# Recognition of a DUF3572 protein by a helical minibinder

The target was a DUF3572 family protein from Lichenihabitans. Its binding site was a largely helical surface, with a nonpolar centre bordered by charged side chains.

Target sequence: MTKRPDMRPFATRSTAGPAALRLDAEALAATILTFLAADPDRLGDFLATSGITVDSIRDAAGQPGFATGILTFLASRDDLILELAAQERWRPEDLGTALVRLEGDRGWDGA

Starting minibinder, 82 residues: SEASREEILEELTEALEETEANDDVSSAMIVVLIFIIDVFRRRRHPGRGLARHFRRALARAFRNGEGGRRIRRRIERILRRL

Folding the sequences together gives this model.
Amino acid sequence: MTKRPDMRPFATRSTAGPAALRLDAEALAATILTFLAADPDRLGDFLATSGITVDSIRDAAGQPGFATGILTFLASRDDLILELAAQERWRPEDLGTALVRLEGDRGWDGA
Amino acid sequence: SEASREEILEELTEALEETEANDDVSSAMIVVLIFIIDVFRRRRHPGRGLARHFRRALARAFRNGEGGRRIRRRIERILRRL
């Protein structure tokens, strides 16, 4: 009578709805970048803050630190954190937590 | 296979060049495409979840514009093969 009382074959409720916030840094950076790109002023602020120009954008986008730069920029802008979280239907605090985790996790030499 | 991945990256690069030549497509779309291509160029094993995420992000950000829609669909088809 060794029934399998605790089989866990279907671990339900494993994700708290914000599965997108479990993305790696590059996936979250892509979401942030498309959010910034939807508004020329937002994108312009990012490029200016990062020291990126039209002439350097291809080189900058190819650098390993570009994704982290996107995360760092959003982390400095509480207004944009609130707007992106509303757009994606995330809690702002969950997005903020993910930004802090991925910045610390992805240090500039994070090979 | 490696040859198949290299071919897909070449197709993405050609799609970017088409996008840059199209005056109807915003500079913002070009920036996003450059980033996506470089992410996949640097990754030897791009996960299928990442490709799906990029397709969703493209569809969300670039719903407008006739030329942008055609090029977006081209890129989405390429990404489905990753």

The binder's second helix laid Val31 and Phe35 against the nonpolar patch around target Leu33, while its third helix ran past target Ala27, Ala30, Thr31 and Thr34. At the rim, salt bridges joined binder Glu20 to target Arg58, binder Arg43 to target Asp24 and Glu26, and binder Arg60 to target Glu88.

No experiment underlies these structures or binding outcomes; all are computed predictions. Each candidate was made from the running best, initially the starting design, and compared with it.

## L16F+A61L

With L16F+A61L applied, binding was predicted to weaken, and the pair was dropped. Binder Leu16, in the first helix, had only grazed target Arg58, while binder Ala61, in the third, had rested on target Thr34. The candidate could not be placed reliably. Leucine may have been too bulky beside that threonine, but either enlargement could have been responsible.

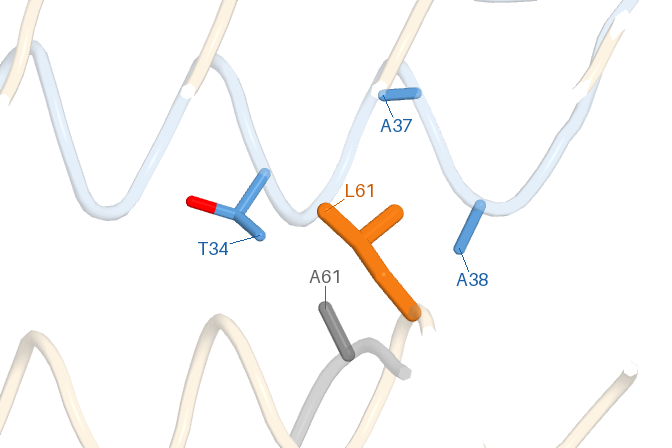
A61L is shown near target Thr34, Ala37 and Ala38, with the old side chain gray, the new one orange and target residues blue. Throughout, dashed lines are the polar contacts of just the one model drawn; the text counts only contacts that most of the models share.

## F35L+R42I

Relative to the running best, F35L+R42I was predicted to bind far worse and was discarded. Binder Phe35 had covered target Ala29, Ala30, Leu33 and Phe66, whereas Arg42, further along the binder's second helix, had no stable partner. No dependable complex emerged. Loss of the broad aromatic ring seemed the likelier cause, although the replacements were not separated.

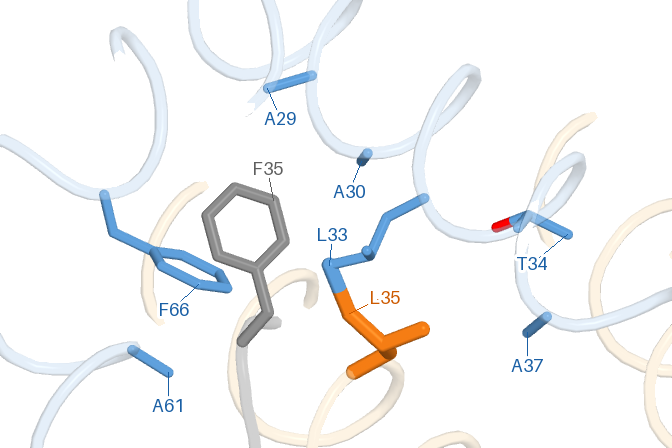
F35L is shown among target residues including Ala29, Ala30, Leu33 and Phe66.

## A28P

The A28P variant's modelled grip on the target was tighter than before, and it became the running best. Early in the binder's second helix, alanine had touched target Ala37; proline met target Leu43 instead. Binder Phe54 took over from binder Leu50 against target Ala27, and binder Arg60 reached target Gln87. Proline is often tolerated in a helix's first turn, where it may have stiffened the backbone while offering a nonpolar ring.

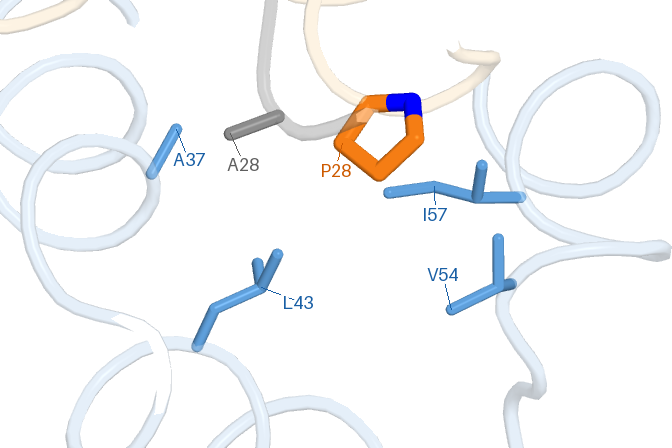
A28P is shown with target Ala37, Leu43, Val54 and Ile57.

## V25I+S27N

With V25I+S27N, the computed complex stayed about as stable as before, and the pair was not kept. Binder position 25, in a loop, had no steady partner with either side chain, and asparagine gave up only binder Ser27's faint touch on target Val54. Such peripheral positions plausibly had little to lose, though some packing elsewhere rearranged.

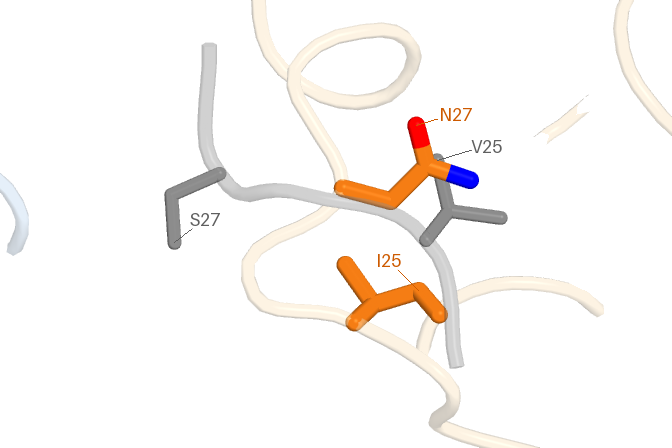
V25I+S27N is shown with the old binder laid onto the new pose and no target residue near enough to draw.

## F35E+V39Y

In the F35E+V39Y variant, the predicted interaction was greatly weakened, and the candidate was discarded. Binder Phe35 had occupied the nonpolar centre, while binder Val39 had brushed target Glu26 and Ala30. The new arrangement was uncertain. Burying a carboxylate in place of the ring would probably be costly, and tyrosine one turn away may have added crowding.

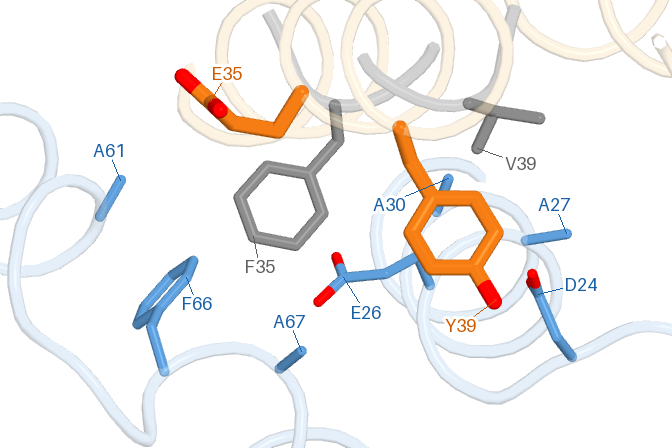
F35E+V39Y is laid onto the earlier pose, near target Glu26, Ala30, Phe66 and Ala67.

## R56E+N64E

Were the binder to take on R56E+N64E, the expected result would be weaker binding, so neither replacement was retained. Binder position 56, in the third helix, lacked a steady contact before and after, and loop position 64 still only skimmed target Ala38. Direct contacts did not explain the decline; the added negative charge may have mattered at longer range.

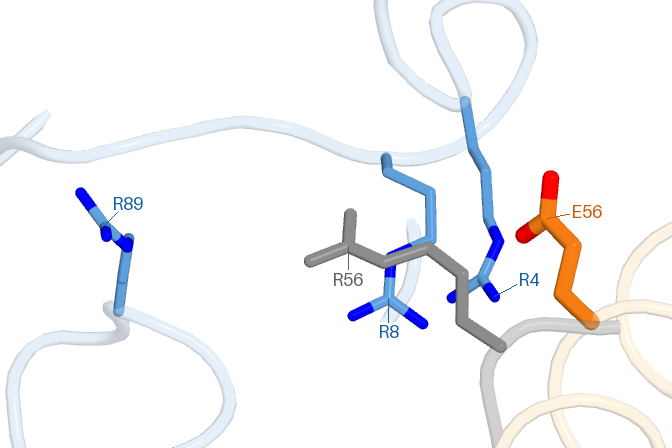
R56E is shown with target Arg4, Arg8 and Arg89.

## V39I+R43K

When V39I+R43K was applied, predicted binding persisted nearly unchanged, and the running best stood. The larger binder Ile39 settled against target Glu26, and Lys43, in the following binder loop, kept arginine's salt bridge to target Asp24. Both replacements conserved chemical character, which probably explained the tolerance.

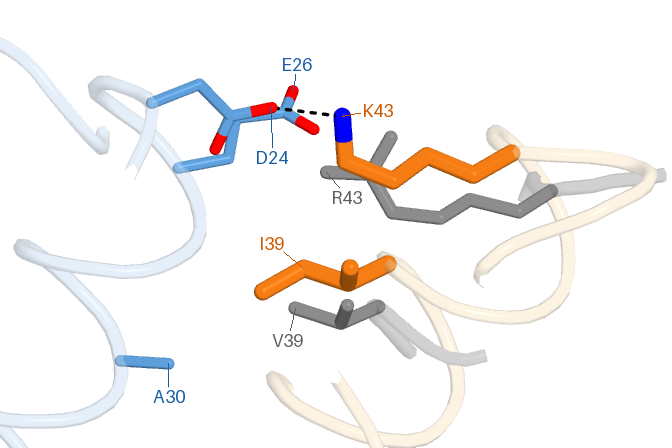
V39I+R43K is shown with target Asp24, Glu26 and Ala30, the old binder laid onto the new pose.

## V31I

Relative to the running best, V31I was predicted to bind about the same and was not adopted. In the binder's second helix, isoleucine lay against target Leu33 and Ile57 just as valine had, while binder Val32 lost touch with target Leu33. The patch apparently accepted the extra carbon without rewarding it.

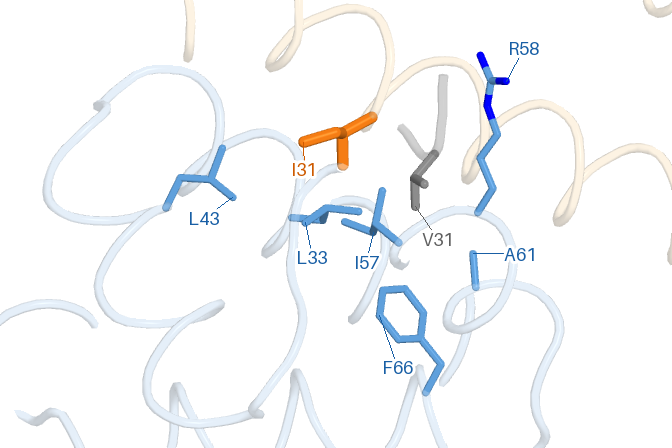
V31I is shown among target residues including Leu33, Leu43, Ile57 and Phe66.

## R56Q+R60K

The R56Q+R60K variant's computed grip was looser than before, and it was set aside. Binder position 56 remained unengaged. Binder Lys60 preserved the salt bridge to target Glu88 but lost arginine's contact with target Gln87, and binder Phe54 left target Ala27. Those losses may have contributed, as may the removal of positive charge at binder position 56, a feature shared with R56E+N64E.

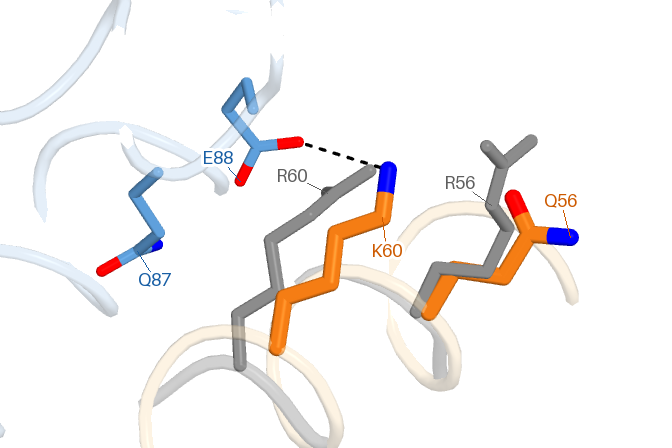
R56Q+R60K is shown with target Gln87 and Glu88, the old binder superposed on the new pose.

## V32A+L50N

Owing to V32A+L50N, the modelled complex weakened sharply, and the pair was rejected. Binder Val32 had leaned on target Leu33 and Thr34, while Leu50, in the binder's third helix, had lightly touched target Leu23. No trustworthy placement was found. Both replacements removed nonpolar character, which could have undermined the interface or the binder's own fold.

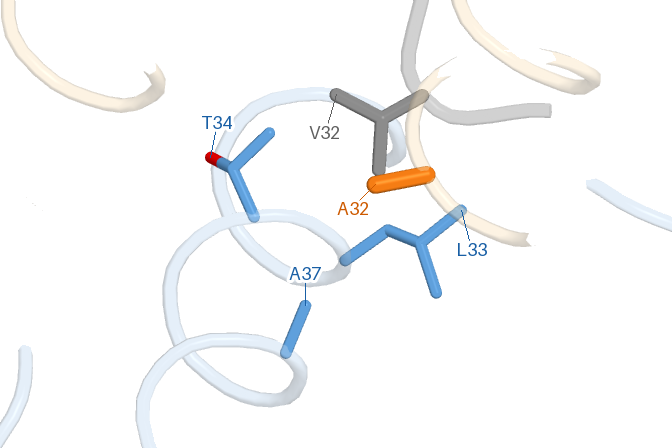
V32A is shown with target Leu33, Thr34 and Ala37.

## A57V+R60K

In the A57V+R60K variant, the predicted interaction was strengthened, and both replacements were carried forward. Binder Ala57 had rested on target Thr34; valine met target Ala30 as the binder shifted on the site. Binder Lys60 still paired with target Glu88, binder Met29 gained target Thr34 and Ala38, and binder Phe35 reached target Glu26. A slightly larger nonpolar group may have seated the third helix better against the target's small alanine, although valine was never tested alone.

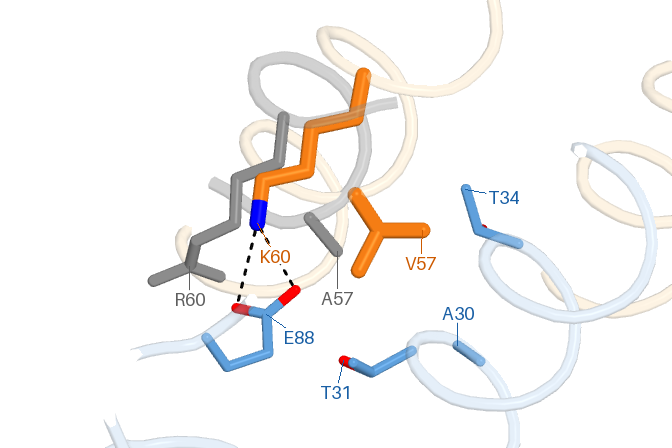
A57V+R60K is shown with target Ala30, Thr31, Thr34 and Glu88, the old binder laid onto the new pose.

## H53I

Were the binder to take on H53I, the expected result would be reduced binding, so histidine stayed. From the third helix, binder His53 had hydrogen-bonded to target Thr31 and to the backbone of target Ala27. Isoleucine touched target Ala19, Ala20 and Leu23 but could form neither bond. Nonpolar contact apparently did not compensate for that polar anchoring.

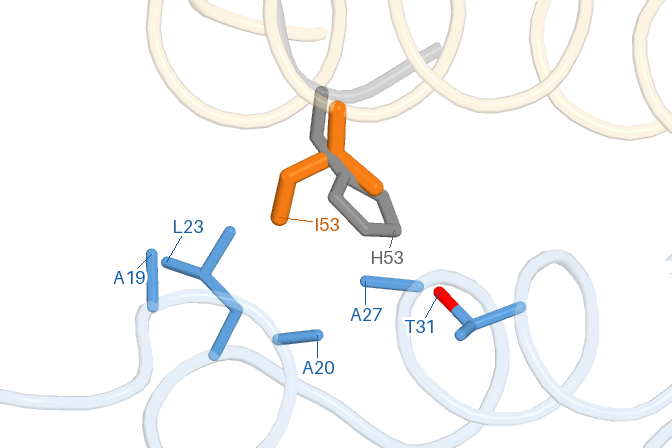
H53I is shown with target Ala19, Ala20, Leu23, Ala27 and Thr31.

## I34T

When I34T was applied, binding was predicted to weaken, and isoleucine was retained. Ile34, in the binder's second helix, had spanned target Arg58 and Ala61; threonine reached only the alanine. Binder Met29 also lost contact with target Thr34 and Ala38. The shorter, more polar side chain was probably a poorer partner for the arginine's hydrocarbon stem.

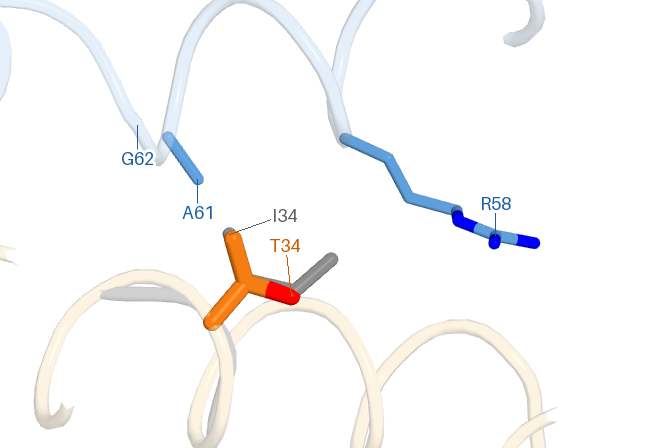
I34T is shown with target Arg58, Ala61 and Gly62.

## S27W+I34L

Relative to the running best, S27W+I34L was computed to bind worse and was dropped. Where binder Ser27 had no steady partner, tryptophan reached target Leu43, Leu47 and Val54. However, binder Leu34 kept target Arg58 but lost target Ala61, and binder Met29 and Val32 both left target Thr34. The bulky ring or leucine's different branching may have unseated the helix, outweighing the new contacts.

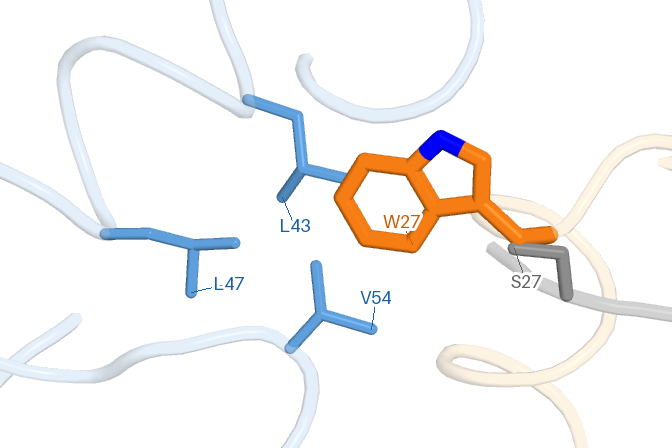
S27W is shown with target Leu43, Leu47 and Val54.

## F54K+V57I

The F54K+V57I variant's predicted grip was far looser than before, and it was discarded. Binder Phe54 and Val57 had both pressed on target Ala30, and the candidate yielded no reliable geometry. A charged lysine was probably ill suited to that nonpolar spot, though crowding by isoleucine could not be excluded.

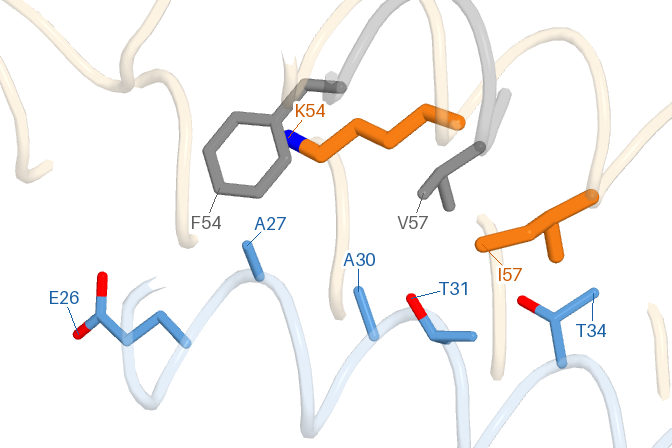
F54K+V57I is shown with target Glu26, Ala27, Ala30, Thr31 and Thr34.

## S27E+L82V

Owing to S27E+L82V, the modelled complex strengthened, and the candidate became the running best. Replacing an unengaged serine early in the second helix, binder Glu27 lay against target Arg58 and formed a salt bridge with it. The binder's terminal position 82 had no steady contact either way, and binder Met29 lost its packing. Charge pairing was the more plausible source of the gain, although it was not isolated.

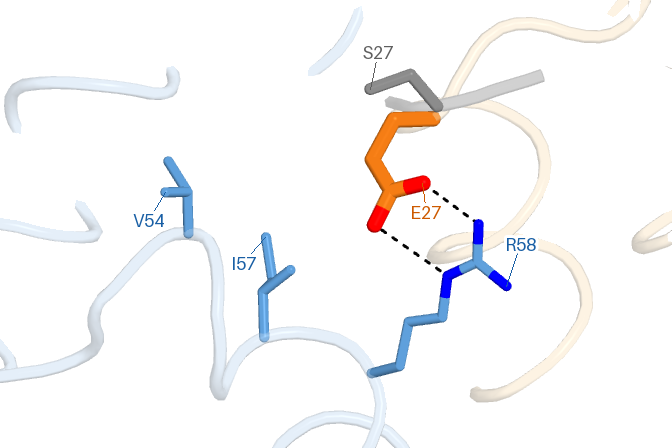
S27E is shown with target Val54, Ile57 and Arg58.

## The design carrying S27E+A28P+A57V+R60K+L82V

The best design overall combined these replacements. Its interface was modelled with confidence, and it was predicted to bind far better than the start.

Final sequence: SEASREEILEELTEALEETEANDDVSEPMIVVLIFIIDVFRRRRHPGRGLARHFRRVLAKAFRNGEGGRRIRRRIERILRRV

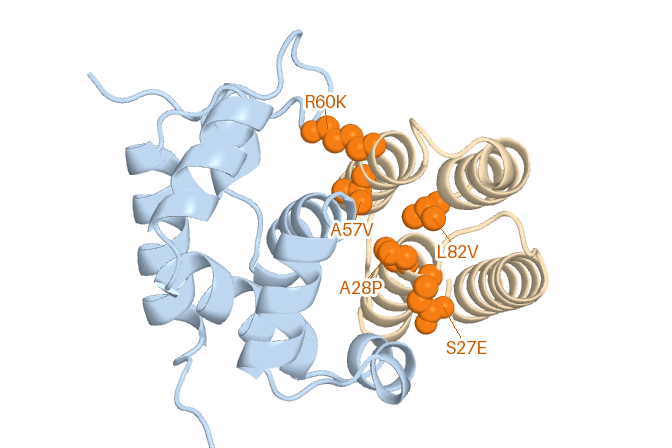
The whole final complex is shown with the target pale blue, the binder pale orange and side chains differing from the start as orange spheres.

## What the target wanted from a binder

The predictions favored a nonpolar centre on the binder: aromatic Phe35 over target Ala29, Ala30, Leu33 and Phe66, with binder Phe54 and Val57 on target Ala30. Around it, they favored proline at binder position 28, valine or isoleucine at 31, valine at 32 and isoleucine at 34.

At the rim, they favored matched polar groups. Binder His53 supplied hydrogen bonds to target Ala27 and Thr31, binder Glu20 and Glu27 paired with target Arg58, and basic side chains at binder positions 42, 43 and 60 met target Glu26, Asp24 and Glu88.

The predictions most clearly disfavored trading binder His53 for isoleucine or binder Ile34 for threonine, since those replacements were tested alone. Paired replacements also argued against charge at binder positions 35 and 54, smaller side chains at 32 and 35, more bulk at 61, tryptophan at 27 and removal of the binder's Arg56. Added contacts did not by themselves ensure better predicted binding.